Improving an antibody Fv against a bacterial pyridoxamine 5'-phosphate oxidase family protein

The antibody covers a surface made of a short acidic loop, the strands on either side of it, and a neighbouring helix that mixes charged and hydrophobic side chains. The target is a bacterial pyridoxamine 5'-phosphate oxidase family protein, or possibly one domain of it. All structures here, and all verdicts on binding, are computed rather than measured.

Target sequence: MLSEAVKNLLNEQLWYIATFSDEPNAVPVGFKMVSDDEKLIVGDVFMETTAKNIQATGKAAVSVCNPATSEGYQIKGSAEYLSEGPVVDMLKKVAAEKFGGALAAKGAVVITPEKVIVTTPGPDNKKEL

Starting Fv: VH: QVQLQESGPGLVAPSQSLSITCTVSGFSLTHNNVNWVRQPPGKGLEWLGMIRLGGETDYNSALKSRLSISKDNSKSQVFLKMNSLHTDDTARYYCARSSFYLMDYWGQGTTVTVSS VL: DIVLTQSPASLSASVGETVTITCRASGNVGYMLAWYQQKQGKSPQLLVYYTDNLADGVPSRFSGSGSGTQYSLKINSLQPDDFGSYYCQHSKTPPLTFGGGTKLEIK

Structure prediction before any mutation:
Amino acid sequence: MLSEAVKNLLNEQLWYIATFSDEPNAVPVGFKMVSDDEKLIVGDVFMETTAKNIQATGKAAVSVCNPATSEGYQIKGSAEYLSEGPVVDMLKKVAAEKFGGALAAKGAVVITPEKVIVTTPGPDNKKEL
Amino acid sequence: QVQLQESGPGLVAPSQSLSITCTVSGFSLTHNNVNWVRQPPGKGLEWLGMIRLGGETDYNSALKSRLSISKDNSKSQVFLKMNSLHTDDTARYYCARSSFYLMDYWGQGTTVTVSS
Amino acid sequence: DIVLTQSPASLSASVGETVTITCRASGNVGYMLAWYQQKQGKSPQLLVYYTDNLADGVPSRFSGSGSGTQYSLKINSLQPDDFGSYYCQHSKTPPLTFGGGTKLEIK
């Protein structure tokens, strides 16, 4: 259940994905999309630690922010790593269309949102949506 | 196991409204989208519209003014309403589950005949 | 809206033959092209998705190909169970559309 404002920001901005096992890990991801069933999809081209953490803990968070306006959200949820299947097949086609074969997806992270938290400075800061 | 089943009126008079119910099981309407597709006798498939897990809808451009899709997540039901029926709205009406706009599970369909 | 033009509208072929059905899109669908099979009196079934991926349980004698605006479904070594109608559908963005269909009759 993502509002239109949250989906618009997710579509417009780079995501920062946070994961953990023994220690926290946070990295930017650009190969990403919001699915029509409101999952957060990240293509795996160069993942190592992020993929291992998700396989170990099944949890992830995404931070997204518009640096010009400071509008921002944190999306927390369950996460799974997929090395095959329809999502991976779709990402391979997206990569072929957008990058002409220069990048190839070897897997996918799929995040099911469970909590959306406002990070925008102001009166709604930390509000759970 | 995923199942979808359509239930409709069978016979409807022209100018009246059509209401069809799709009852789903084996998946949640809060996690998947549902589409409506129709097929006139001896003709091809025509996509009518979809309702997303969040309740947003998309419609066939030519039919949008006559269509309404809604759902009741707690009853696992999706509803199609079509107003101002014509005889060429006679068709088999299907509901189908989708992800990424791929319809992987279909109901068996229900035939609606629009006739005086 | 993206219009999909299928050809041929119908064809007859013998068991064991290879047939090809084409689907032309009015705009680039970026590999987001699916094929459905509909047997007489039955609901459609997803056959191929994202151009060339077979749905679960689909025999390897089916194959898809294409890019941009031009896509094809190939059926090698036709079996009696393959007769029916075939529809392409773009899965790029709503409104979704189907091709006009191809009726395959086995002789």

Antibody residues carry the prefix H: or L: for the heavy or light chain, and target residues carry none. Numbering is sequential along each chain. At the start, the heavy chain mainly faces the loop around Asp36 and Asp37, and the light chain lies along the helix from Pro86 to Glu97. Each candidate is made from the baseline, the best design so far, and compared with it.

1. The candidate is H:Tyr101Ser + L:Tyr31Met. H:Tyr101, in CDR-H3, packs against Asp36 and hydrogen-bonds to it through its backbone, while L:Tyr31, in CDR-L1, rests on Lys93, Ala96 and Glu97. Set against the baseline, the predicted affinity comes out behind, so neither substitution is kept. The serine hydrogen-bonds to Asp36 without packing on it, the methionine reaches only Lys93, and nearby heavy-chain contacts rearrange. Lost aromatic packing is a plausible cause, though either site could be responsible.

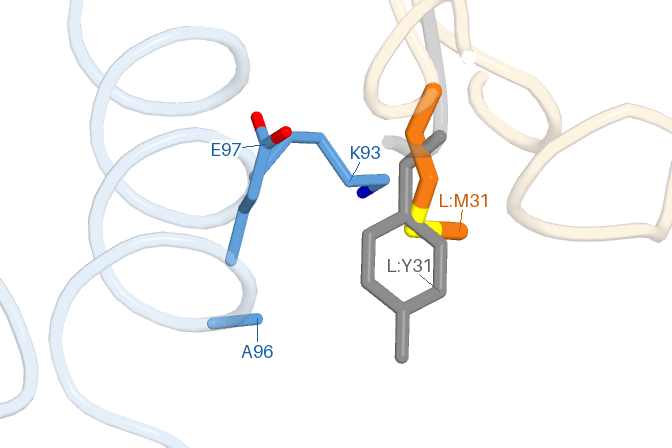
L:Tyr31Met beside Lys93, Ala96 and Glu97, with the old side chain in gray, the new one in orange and target residues in blue. Here and below, any dashes link polar atoms that lie close in one sampled model; the description keeps to bonds found in a majority of the models.

2. In H:Leu53Ile + H:Leu102Ile, the CDR-H2 leucine at 53 lies against Asp37 and Glu38, and the CDR-H3 leucine at 102 has no lasting target contact. The target is expected to find this an unchanged partner, and the baseline stays. H:Ile53 covers the same residues and H:Ile102 remains out of contact, as one might expect when exchanging isomers.

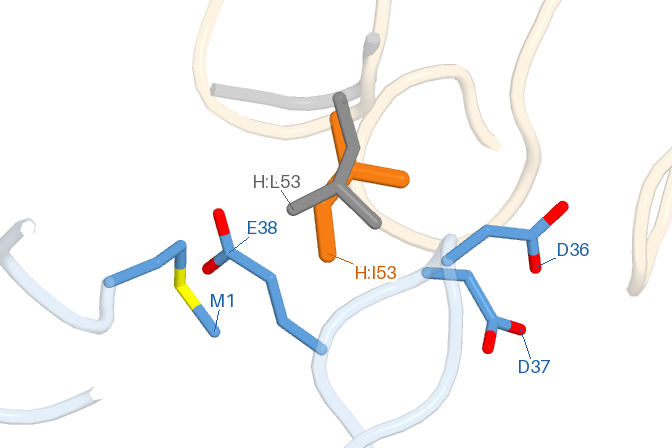
H:Leu53Ile with Met1, Asp36, Asp37 and Glu38.

3. H:Gly54Asp replaces a CDR-H2 glycine that makes no consistent contact. It is predicted to leave the antibody a poorer binder and is dropped. The new carboxylate sits near Glu38, and H:Glu56 loses its salt bridge to Lys7. Charge repulsion probably contributes, and the loop may also need the flexibility of glycine.

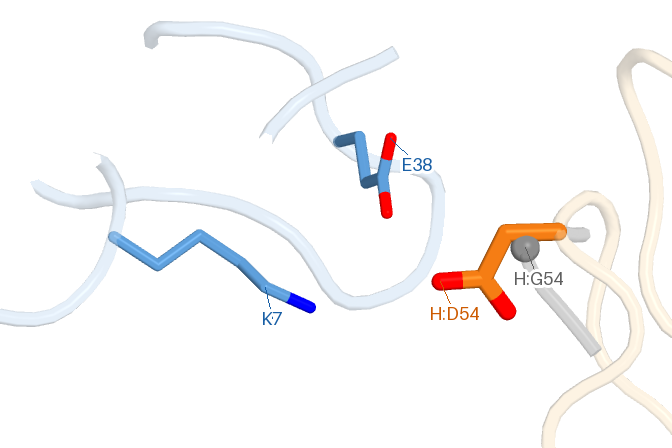
H:Gly54Asp with Lys7 and Glu38.

4. H:Leu53Ile + L:Thr51Val combines the leucine lying on Asp37 and Glu38 with a CDR-L2 threonine that just grazes Lys93. In silico, the pair should raise affinity, and it becomes the baseline. H:Ile53 keeps the same partners and L:Val51 makes no stable contact, but the whole pose shifts. H:His31 and H:Phe100 now engage Lys39, and H:Asn33 packs against Asp37. In exchange, H:Phe100 gives up Met90 and its backbone bond to Asp36, and L:Asn28 releases Glu97. The gain may come from this reseating, and neither substitution is tested alone.

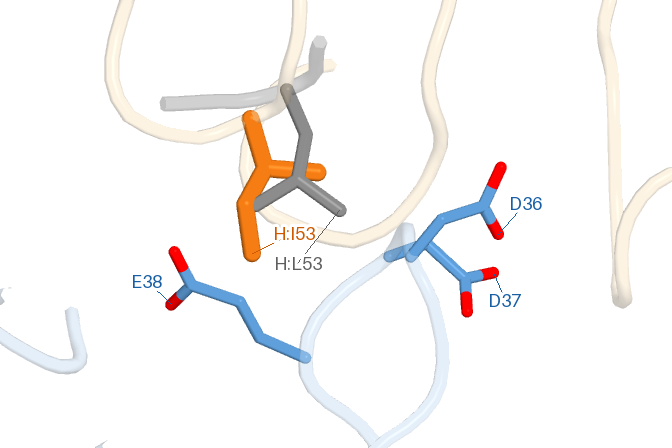
H:Leu53Ile with Asp36, Asp37 and Glu38.

5. H:Ser99Lys alters a CDR-H3 serine that only brushes Asp37. The computed affinity comes out even with the baseline, so the serine stays. The lysine also only brushes Asp37 and forms no salt bridge. A positive charge near an acidic patch apparently earns little unless it pairs with something.

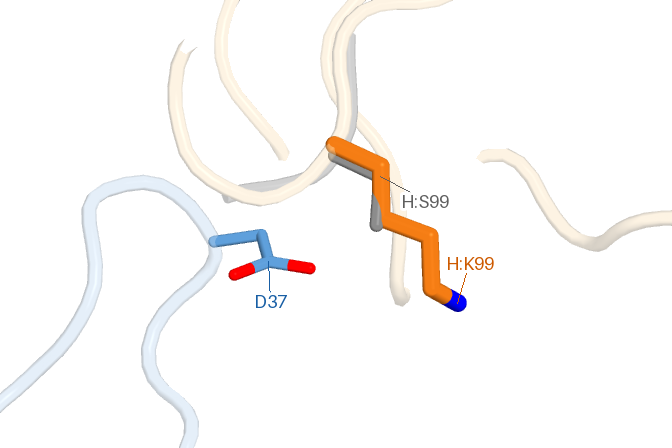
H:Ser99Lys near Asp37.

6. H:Asn33Asp changes a CDR-H1 asparagine that hydrogen-bonds to the side chain and backbone of Asp36 and packs against Asp37. The target is predicted to find this a far looser partner, and it is discarded. Those contacts disappear, leaving a carboxylate close to Asp37. Since the shape hardly changes, the likely culprit is the negative charge placed against the acidic loop.

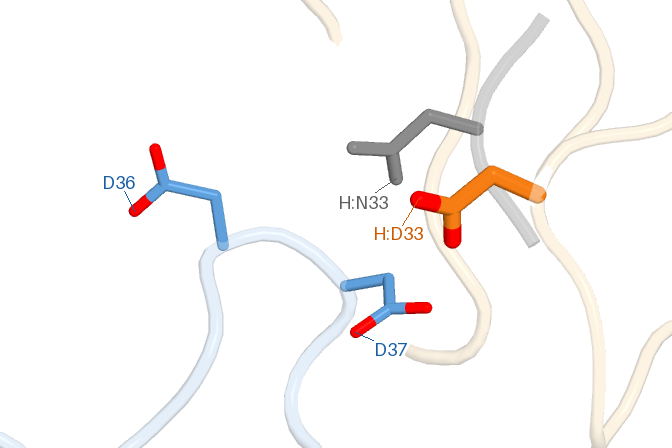
H:Asn33Asp facing Asp36 and Asp37.

7. L:Tyr31Arg replaces a ring that, in the current pose, spreads over Met90, Lys93, Val94 and Glu97. It is predicted to make a much poorer binder, so the tyrosine stays. The complex cannot be modelled with confidence, and no new contacts can be assigned. Together with the reduced reach of methionine in candidate 1, this suggests that a broad ring suits this stretch of helix better than a flexible chain.

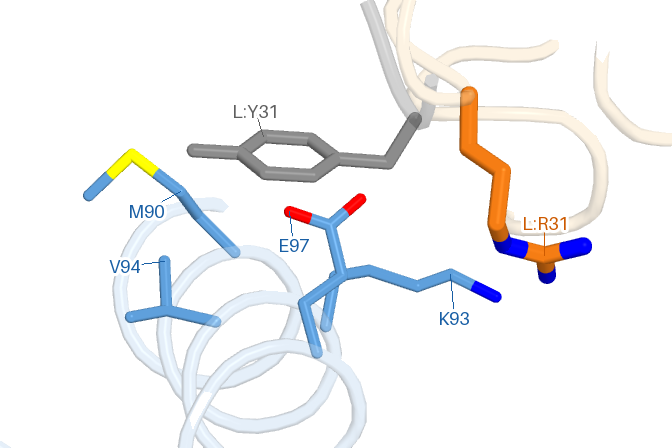
L:Tyr31Arg, laid onto the earlier design's pose, with Met90, Lys93, Val94 and Glu97.

8. H:Ile53Phe enlarges the side chain that sits on Asp37 and Glu38. In silico, it should lower affinity sharply, and it is not kept. The phenylalanine lies instead against Lys39, Thr112 and Pro113. New hydrogen bonds appear elsewhere, but H:Asn33 loses part of its hold on the acidic loop and L:Tyr31 leaves Val94. The ring seems too bulky for a site that accommodates leucine or isoleucine.

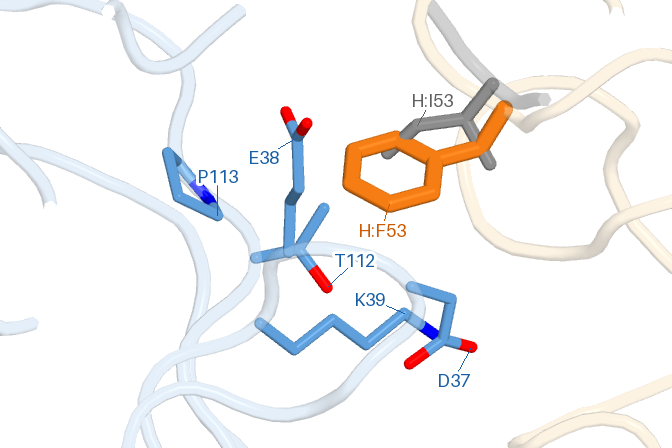
H:Ile53Phe, with the old binder laid onto the new pose, beside Asp37, Glu38, Lys39, Thr112 and Pro113.

9. H:Asn33Leu returns to the asparagine that bonds to Asp36 and packs against Asp37. The predicted affinity comes out ahead, making this the new baseline. Leucine gives up the side-chain hydrogen bonds but packs on both aspartates, and H:Phe100 regains its backbone bond to Asp36. Comparing asparagine, aspartate and leucine suggests that a close, uncharged fit matters more here than hydrogen bonding. Even acidic residues offer carbon surface to pack against.

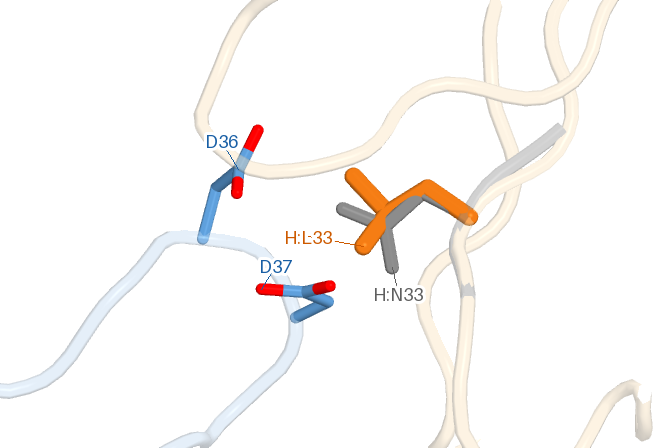
H:Asn33Leu facing Asp36 and Asp37.

10. H:Gly54Val + L:Asn53Asp changes the non-contacting CDR-H2 glycine and a CDR-L2 asparagine that rests on Asp89. The modelling makes this a far looser partner for the target, and both substitutions are dropped. The valine touches Met1, while H:Asn32 loses a hydrogen bond to Asp37. The aspartate gains a salt bridge to Lys93 but still lies against the like-charged Asp89. Repulsion there, loss of the glycine, or both could explain the result.

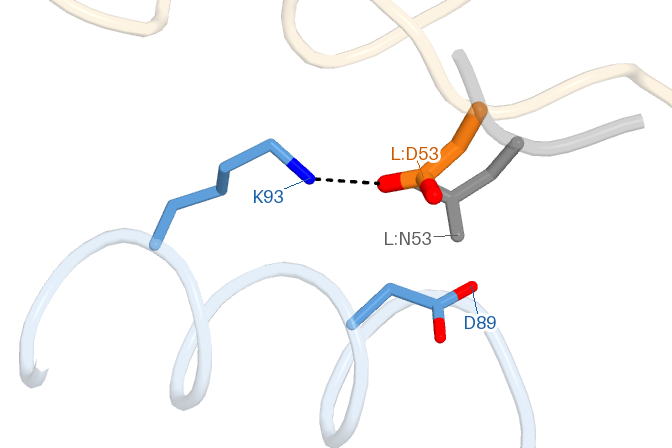
L:Asn53Asp with Asp89 and Lys93.

11. H:Tyr101Glu replaces a tyrosine that now packs on Ser35, Asp36 and Met90 and is hydrogen-bonded to Asp36. It is predicted to give a poorer binder, so the baseline holds. Glutamate loses these contacts and brings its charge close to Asp36, while H:Asn32 and H:Phe100 lose their bonds to the loop. Repulsion probably compounds the missing ring, which the serine of candidate 1 also lacks.

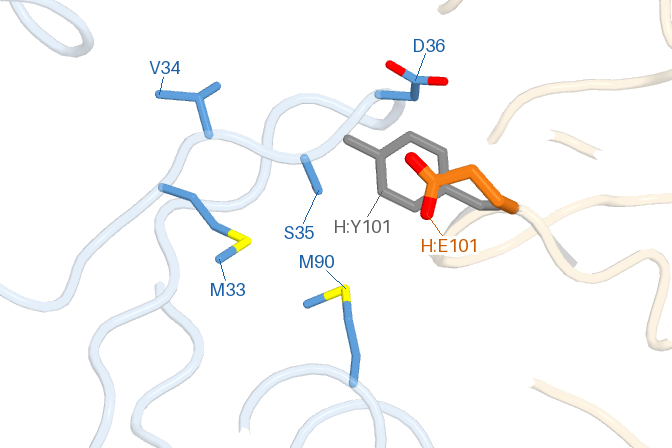
H:Tyr101Glu with Met33, Val34, Ser35, Asp36 and Met90.

12. H:Phe100Tyr adds a hydroxyl to a CDR-H3 ring that lies on Ser35, Lys39, Ile41 and Val87, with its backbone bonded to Asp36. In silico, this should not appreciably alter affinity, and phenylalanine is retained. Tyrosine makes the same contacts, so the hydroxyl appears to be tolerated without finding a partner.

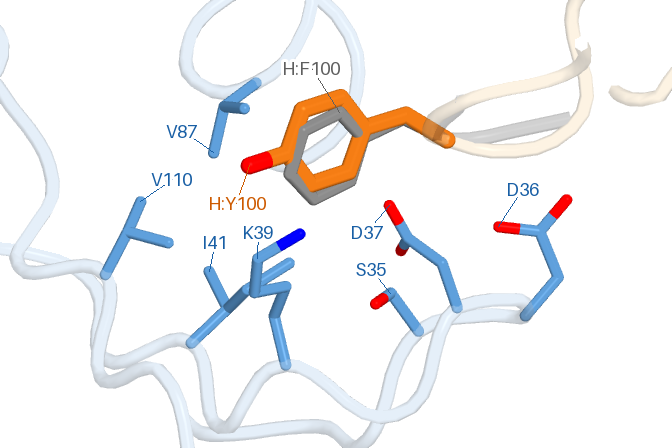
H:Phe100Tyr among Ser35, Asp36, Asp37, Lys39, Ile41, Val87 and Val110.

13. H:Ser98Gln lengthens a CDR-H3 serine that makes only glancing contact with Asp36 and Asp37. Its computed affinity comes out ahead, and it becomes the baseline. The glutamine hydrogen-bonds to Asp36. Its extra length probably brings a neutral donor within reach of the target.

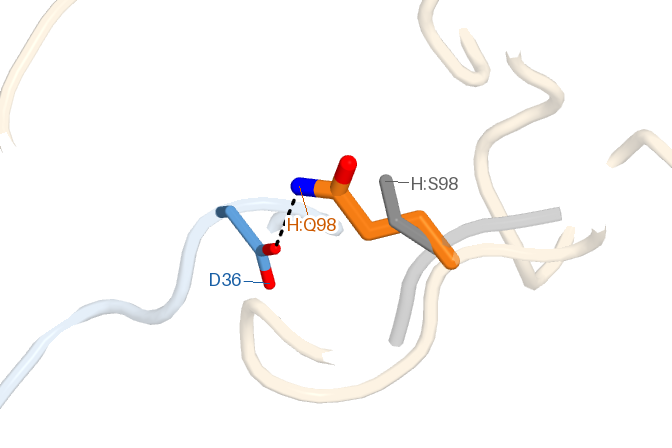
H:Ser98Gln beside Asp36.

14. H:Phe100Thr shrinks the residue that covers Ser35, Lys39, Ile41 and Val87. The target is expected to find this an essentially unchanged partner, so the baseline stands. Threonine packs against Val87 and Met90 and preserves the backbone bond to Asp36. That bond is shared by phenylalanine, tyrosine and threonine, and may matter more than the ring.

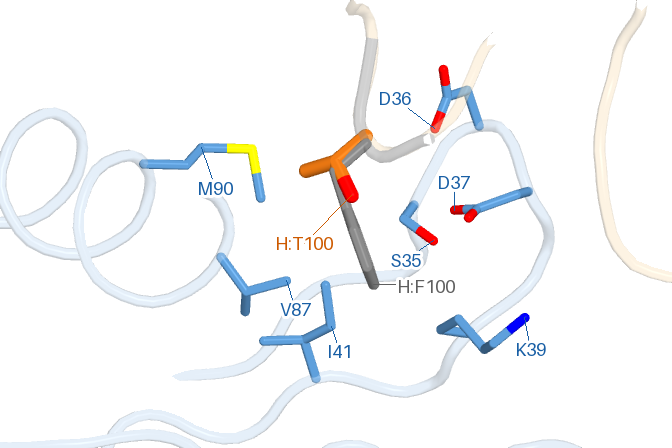
H:Phe100Thr among Ser35, Asp36, Asp37, Lys39, Ile41, Val87 and Met90.

15. H:His31Glu changes a CDR-H1 histidine whose backbone hydrogen-bonds to Lys39. Binding is predicted to stay about the same, and the histidine is kept. Glutamate preserves the bond, although H:Ile53 slips off Asp37. A contact made through the backbone plausibly depends little on the side chain.

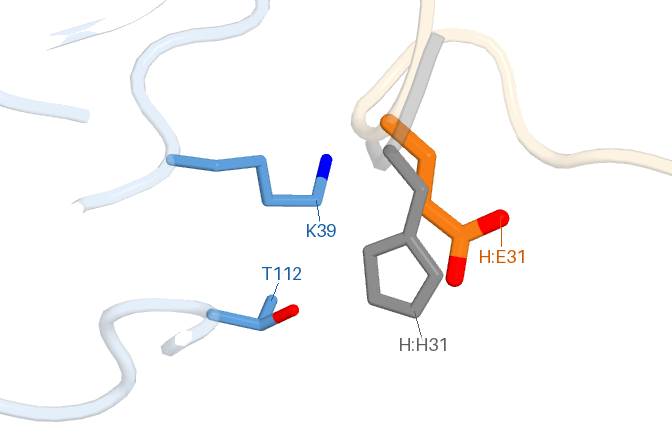
H:His31Glu with Lys39 and Thr112.

The best design overall is candidate 13, which carries H:Asn33Leu + H:Leu53Ile + H:Ser98Gln + L:Thr51Val. Its interface is modelled with confidence, and it is predicted to bind far better than the starting Fv.

Final Fv: VH: QVQLQESGPGLVAPSQSLSITCTVSGFSLTHNLVNWVRQPPGKGLEWLGMIRIGGETDYNSALKSRLSISKDNSKSQVFLKMNSLHTDDTARYYCARQSFYLMDYWGQGTTVTVSS VL: DIVLTQSPASLSASVGETVTITCRASGNVGYMLAWYQQKQGKSPQLLVYYVDNLADGVPSRFSGSGSGTQYSLKINSLQPDDFGSYYCQHSKTPPLTFGGGTKLEIK

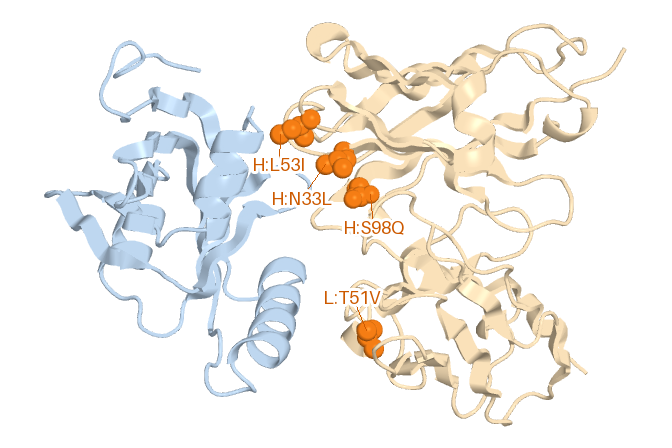
The whole final complex, with the target in pale blue, the binder in pale orange and the side chains that differ from the start as orange spheres.

Against the acidic loop from Asp36 to Glu38, the predictions favor uncharged side chains that fit closely: leucine at H:33, a medium-sized aliphatic residue at H:53, and a glutamine at H:98 that reaches Asp36. They also favor keeping H:Tyr101, which spans the loop and helix, and H:Gly54. H:100 and H:31 hydrogen-bond through their backbones and tolerate the replacements tried.

On the helix, the predictions favor the broad ring of L:Tyr31 over Met90, Lys93, Val94 and Glu97. L:Tyr49 and L:Tyr50 add packing around Pro86 and Asp89, and L:Asp52 pairs with Lys93, though these positions are not varied. L:Val51 is supported only in combination with H:Ile53.

The clearest thing to avoid is new negative charge beside the target's carboxylates, at H:33, H:54, H:101 and possibly L:53. The predictions also disfavor phenylalanine at H:53 and arginine at L:31.